The target is a D-alanyl-D-alanine dipeptidase from Pseudonocardiaceae.

Target sequence: MSPTQRDEPLRDLARVHALRTADWRTDGVRLRSGVVDRLTAAQTFLPRALRFLVVSGHHGPAGAGPCPDAADHATGGAVDLSLHVSGSPEPALWSAAPPPEWPVCAAALTAVGMVGGDTWWHWSFGDSRWCASTGAQAPVYDPIP

Starting minibinder sequence: SKFNKEALKKIFAAMEPEDVAESYKITKEISSDLAELMYEAIKEIGGEKSKEILEAIEKELAK

Structure prediction before any mutation:
């Protein structure tokens, strides 16, 4: 693991077999290694039919998609998620309503120390939003240009 | 570490002990810090459920 959290590398989810990514971007999804670990752990709390679908991770200030919390993603600590349900088609991304199974997913993400954003899909760790929600004195992650 | 211990306790109390043990083993391979927090949350559940989970962990790790 990273020797300090501020210096945690971005991991490319193409190399993280435990986490499924959405097929709406061709440029890949990258996240801080501590966030990858948290998502992987949280996923093991879910019923077997449910797996996270990772939609968006680190990106520059232009953002990706319609996330109103897009600026948080500059740290690599924020992720937009949806849900893969075994035997079901993949859901529409960015839907106004969460999947019906989402409460158990939100509980798992909360348990691993992530905090929710303004929408059901946006979750973060170690950024300004996380500090405001948890009372932490300082962010863990700095923005990455 | 930055886990939500009360949330962990609620989740694990609702899971089968063998599923919690599997989750613990997987998480231990990822991050010993996260696994340690899970273990503390399990102990704090208390009672028979806590014992069943800890026994399942012992069995899982003995393989």
């Amino acid at each position: 693991m990273s020797p300090t959290q501020r210096d945690e590398p971005l991991r490319d989810l193409a190399r993280v077999h435990a986490l499924r990514t959405a097929d709406w971007r061709t440029d890949g999804v990258r996240l801080r290694s501590g966030v990858v670990d948290r998502l992987t752990a949280a996923q093991t709390f879910l019923p077997r039919a449910l797996r996270f679908l990772v939609v968006s991770g680190h990106h520059g200030p232009a953002g990706a998609g319609p996330c109103p919390d897009a600026a948080d993603h500059a740290t690599g600590g924020a992720v937009d998620l949806s849900l893969h349900v075994s035997g079901s088609p993949e859901p529409a991304l960015w839907s106004a309503a969460p999947p019906p199974e989402w409460p158990v997913c939100a509980a798992a993400l909360t348990a691993v120390g992530m905090v929710g954003g303004d929408t059901w899909w946006h979750w973060s760790f170690g950024d300004s939003r996380w500090c405001a929600s948890t009372g932490a004195q300082a962010p863990v992650y700095d923005p990455i240009p | 570490s930055k886990f939500n211990k009360e949330a962990l306790k609620k989740i694990f109390a609702a899971m089968e002990p063998e599923d919690v043990a599997e989750s613990y083993k997987i998480t231990k391979e990822i991050s010993s810090d996260l696994a340690e927090l899970m273990y503390e949350a399990i102990k704090e559940i208390g009672g028979e459920k806590s014992k069943e989970i800890l026994e399942a962990i012992e069995k899982e790790l003995a393989k």

All structures and effects on binding described here are computational predictions rather than measurements.

The first mutant, Met15Gln, is predicted to grip the target less tightly than the starting design, which serves as the template until a mutant improves on it. Met15, in a binder loop, rests against the target's Phe45. Glutamine instead hydrogen-bonds to that residue's backbone, apparently a poor exchange for nonpolar contact.

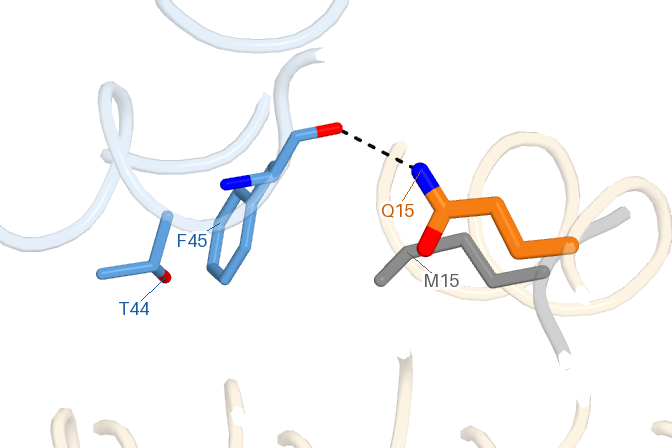
Met15Gln, with the old side chain in gray, the new one in orange, and target residues Thr44 and Phe45 in blue. Only one of the repeated predictions is pictured each time, with dashes for its possible hydrogen bonds; the discussion ignores those that don't recur across predictions.

Binding after Ala7Phe, in the binder's first helix, is predicted to be weaker. Alanine touches the target's Ala111, and phenylalanine also reaches Ala107 and Thr110, while binder Ser23 loses contact with target Phe45. The rigid ring may be awkward to accommodate despite its broader reach.

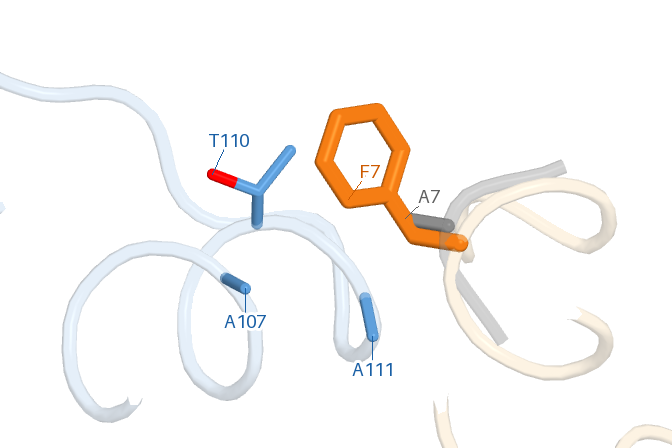
Ala7Phe beside target residues Ala107, Thr110 and Ala111.

With Ser23Asn, predicted binding suffers badly. Ser23, in the binder's second helix, hydrogen-bonds to target Thr44 and lies against Phe45. The mutant cannot be placed reliably, so its contacts are unknown, but asparagine may be too large for this site.

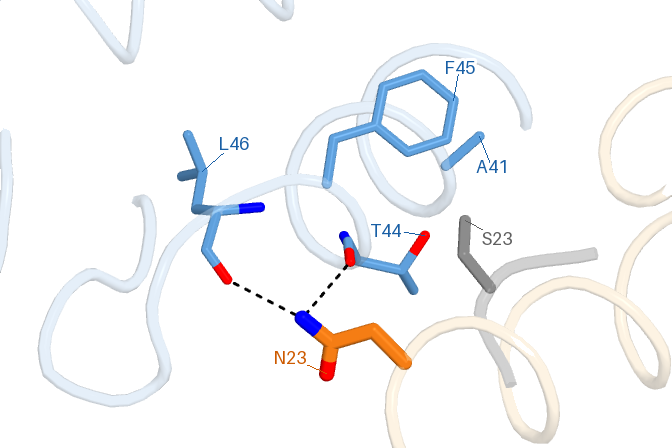
Ser23Asn with target residues Ala41, Thr44, Phe45 and Leu46.

Ser23Ile is predicted to underperform the template by a wide margin, again with an uncertain pose. Isoleucine adds bulk and lacks a hydroxyl to offer target Thr44. Since polar asparagine also fares poorly, small size probably matters here.

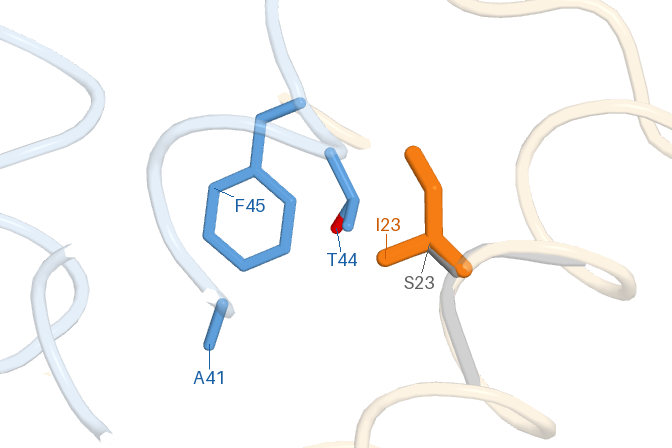
Ser23Ile laid onto the template's pose, with target residues Ala41, Thr44 and Phe45.

The Ala7Leu form of the binder is expected to grip about as tightly as the template, and is not carried forward. Like phenylalanine, leucine extends the contact from target Ala111 to Ala107 and Thr110, while binder Ser23 parts from target Phe45. The contacts do not explain why the two mutants differ, though leucine may be easier to fit.

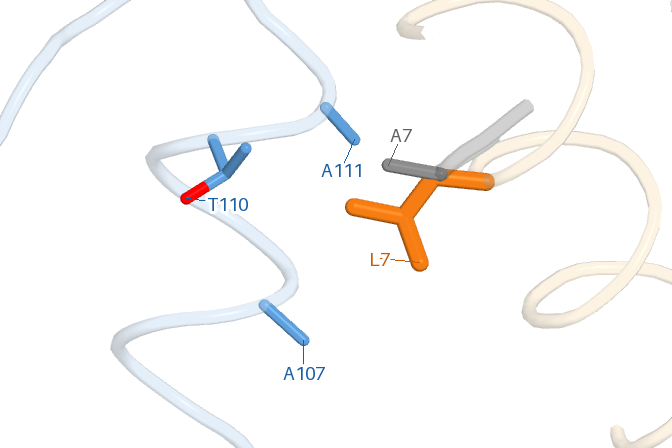
Ala7Leu beside target residues Ala107, Thr110 and Ala111.

Modelled binding after Ile11Tyr is weaker. Ile11, in the binder's first helix, sits against target Phe45 and Ala107. Tyrosine keeps both, adds Val104 and Ala108, and hydrogen-bonds to the Val104 backbone. These gains presumably fail to repay the cost of fitting a large ring between helices.

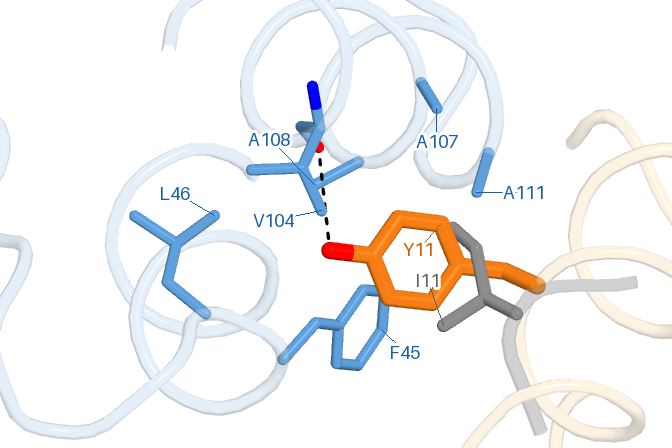
Ile11Tyr among target residues including Phe45, Val104, Ala107 and Ala108.

In the case of Ile11Ser, computed binding suffers severely. Serine gives up the contacts with target Phe45 and Ala107 and forms no lasting replacement. It is probably too short and polar to cover this hydrophobic patch.

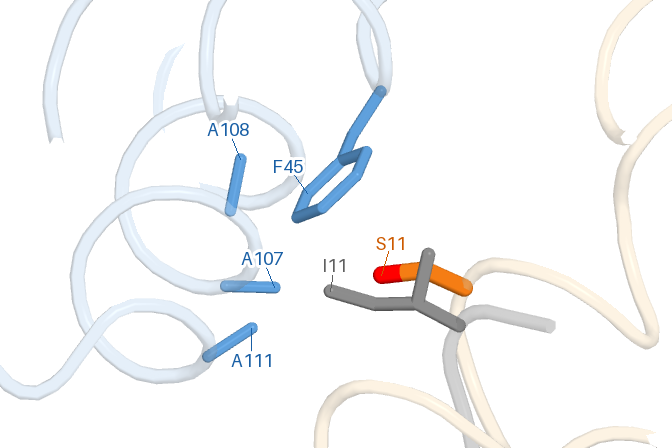
Ile11Ser with target residues Phe45, Ala107, Ala108 and Ala111.

Glu22Lys is predicted to outperform the template and takes its place. Glu22, in the binder's second helix, has no persistent target contact, whereas lysine lies near the target's Arg48. Like charges should repel, so this proximity does not explain the gain.

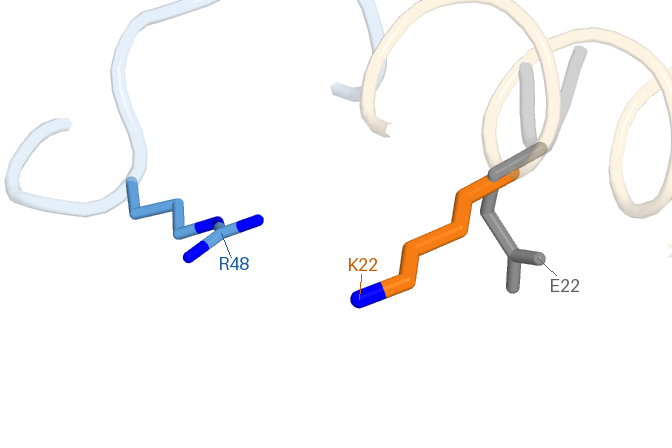
Glu22Lys near target residue Arg48.

The Ile11Phe mutant is predicted to grip far less tightly than the new template. The ring retains target Phe45 and Ala107 and adds Val104 and Ala108, while binder Asn4 gains contact with target Thr110. Taken with tyrosine and serine, this suggests that position 11 needs a medium-sized aliphatic side chain.

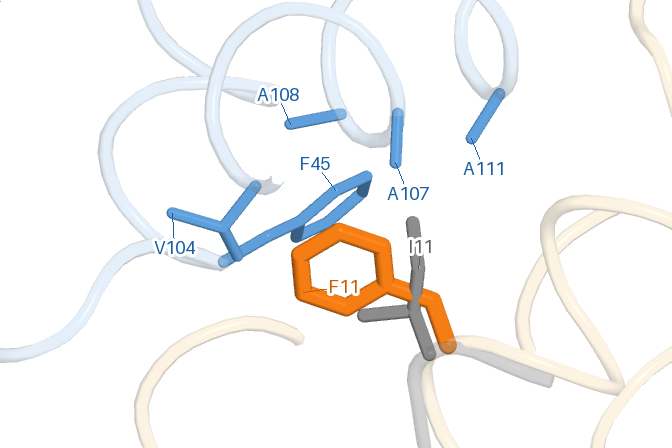
Ile11Phe among target residues including Phe45, Val104, Ala107 and Ala108.

Binding after Lys2Pro is computed to be weaker. In the template's N-terminal loop, Lys2 hydrogen-bonds to target Gln5, touches Phe125 and uses its own backbone to bond with Arg38. Proline keeps none of this. Binder Phe3 also leaves target Arg38 and Val112, and binder Asn4 loses its backbone bond to target Ala111. Proline's constrained backbone may dislodge the loop, outweighing new contacts from binder Thr27 to target Ala41 and from binder Leu34 to target Asp37 and Arg38.

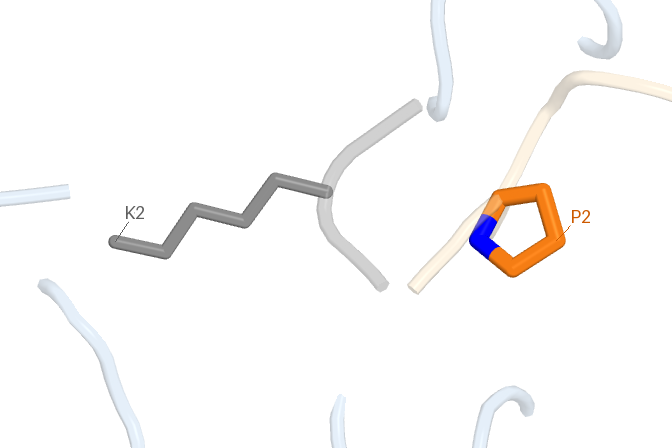
Lys2Pro, with the earlier binder laid onto the new pose and no target residue close enough to draw.

With Ser32Pro, predicted binding improves, and the substitution joins Glu22Lys in the template. Neither residue makes sustained contact with the target, so the contacts offer no explanation. Position 32 lies at the beginning of the binder's third helix, where proline is often well tolerated and might stiffen the fold.

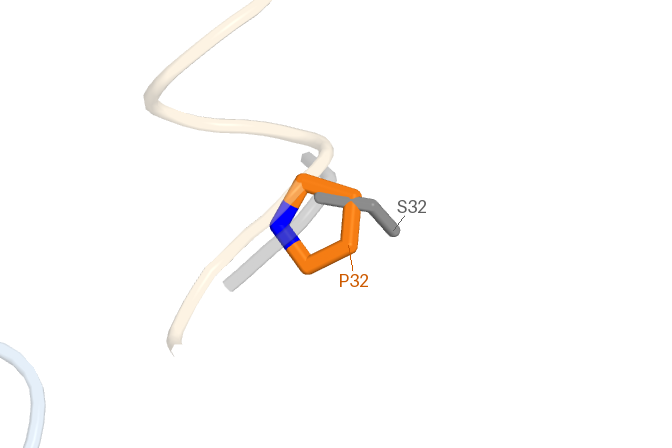
Ser32Pro, with no target residue close enough to draw.

Leu8Thr falls far short of this template in predicted binding. Leu8, in the binder's first helix, spans target Phe45 and Ala111. Threonine replaces that packing with a hydrogen bond to the Ala111 backbone, and binder Ile30 loses contact with target Ala41. As at position 15, a polar bond seems unable to replace hydrophobic burial.

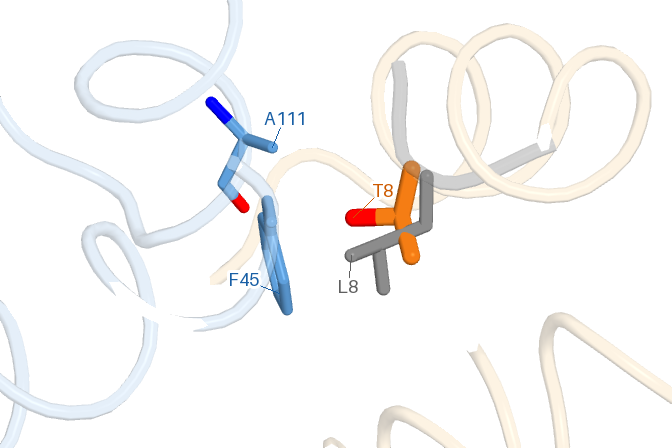
Leu8Thr with target residues Phe45 and Ala111.

The Asn4Thr form is expected to hold the target much less tightly. Asn4, in the binder's N-terminal loop, touches target Ala111 and pairs with it backbone to backbone. Threonine touches Ala111 and Val112 but loses the hydrogen bond. Binder Lys2, Phe3 and Ile30 lose their respective links to target Arg38, Val112 and Ala41, although binder Ser23 gains contact with target Phe45. Branching close to the backbone may reshape the loop.

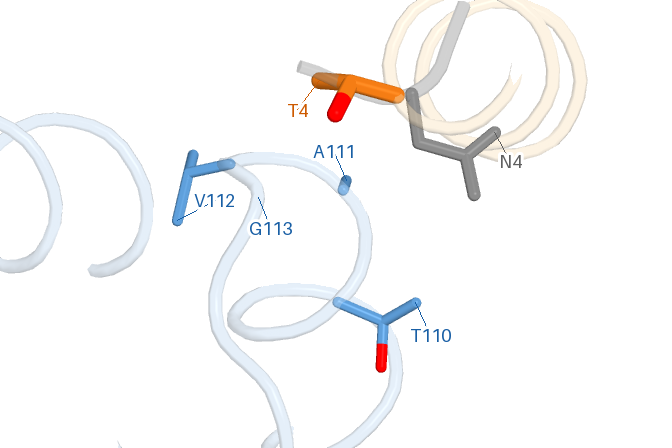
Asn4Thr beside target residues Thr110, Ala111, Val112 and Gly113.

Predicted binding after Lys2Ile is much weaker. In the current template, Lys2 engages the target through its backbone hydrogen bond to Arg38. Isoleucine loses this and settles against target Trp130, perhaps drawing the loop into a less favorable position.

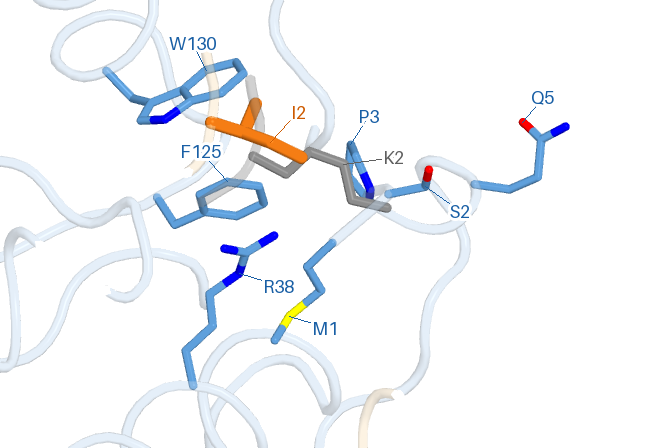
Lys2Ile among target residues including Gln5, Arg38, Phe125 and Trp130.

As for Ile30Leu, modelled binding is essentially unaffected, and the template keeps isoleucine. Ile30, in the binder's second helix, covers target Thr40 and Ala41. Leucine preserves both contacts and adds Asp37, while binder Ser23 picks up target Phe45. These similarly sized aliphatic residues appear interchangeable here.

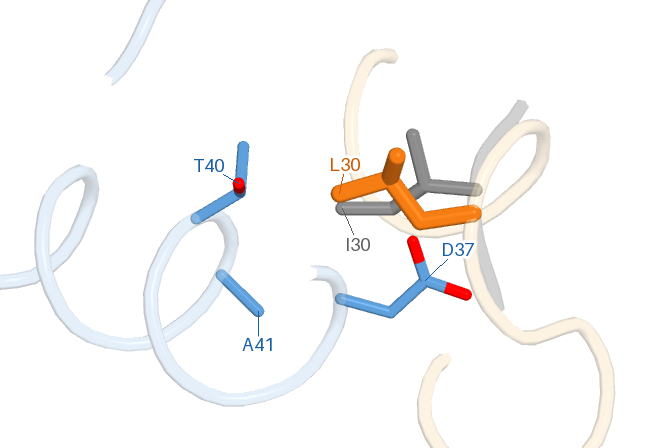
Ile30Leu beside target residues Asp37, Thr40 and Ala41.

Ile30Trp is predicted to perform far below the template. Tryptophan keeps target Ala41 and reaches Asp37 but loses Thr40. Because leucine reaches Asp37 without penalty, the likelier causes are the indole's bulk and the missing Thr40 contact.

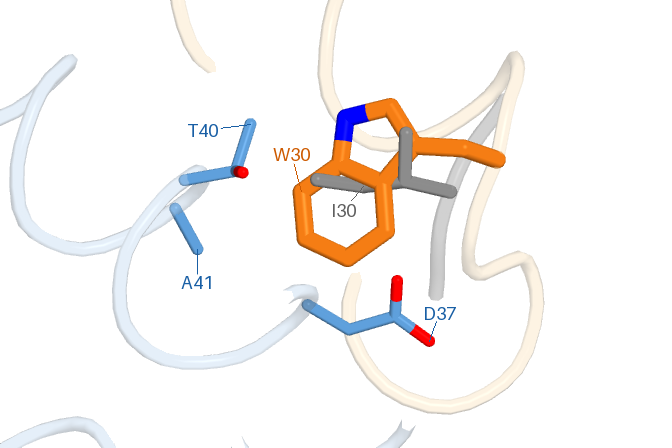
Ile30Trp beside target residues Asp37, Thr40 and Ala41.

The Lys2Tyr mutant is computed to grip about as tightly as the template, and is not retained. Tyrosine exchanges the backbone bond to target Arg38 for contact with Trp130 and Ala136. That bond is therefore apparently dispensable, and an aromatic ring may compensate for it in a way that isoleucine and proline cannot.

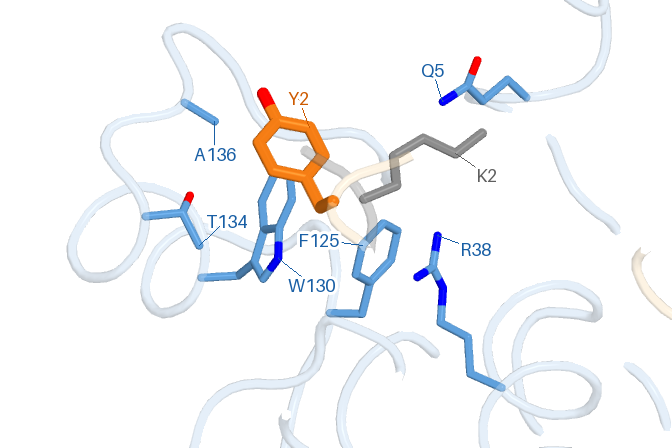
Lys2Tyr among target residues including Arg38, Phe125, Trp130 and Ala136.

The best design overall carries Glu22Lys and Ser32Pro, and is predicted to bind far better than the starting design, with a confidently modelled interface.

Final sequence: SKFNKEALKKIFAAMEPEDVAKSYKITKEISPDLAELMYEAIKEIGGEKSKEILEAIEKELAK

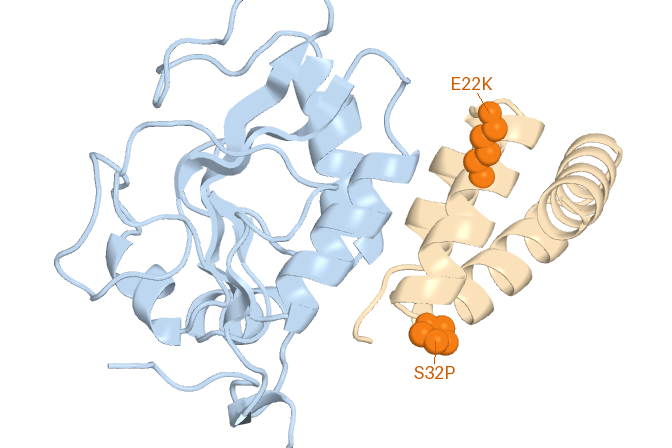
The final complex, with the target in pale blue, the binder in pale orange, and the side chains from Glu22Lys and Ser32Pro as orange spheres.

The predictions favor a binder that surrounds the target's Phe45 with nonpolar side chains, here Leu8, Ile11, Phe12, Met15 and Met38. Binder positions 11 and 30 suit medium-sized aliphatic residues, position 7 accepts alanine or leucine, and position 23 prefers a small serine bonded to target Thr44. In the binder's N-terminal loop, Phe3 lies against target Arg38 and Val112, Asn4 pairs with the backbone of target Ala111, and position 2 accepts lysine or tyrosine. Binder Asp19 forms a salt bridge with target Arg48 in the final design, though no mutant tests its contribution.

The predictions disfavor polar replacements at binder positions 8, 11 and 15, aromatic rings at 7, 11 and 30, larger residues at 23, threonine at 4, and proline or isoleucine at 2. Added contacts alone do not ensure better predicted binding: both gains arise at positions that initially make no sustained contact with the target, and leave the hydrophobic center of the interface intact.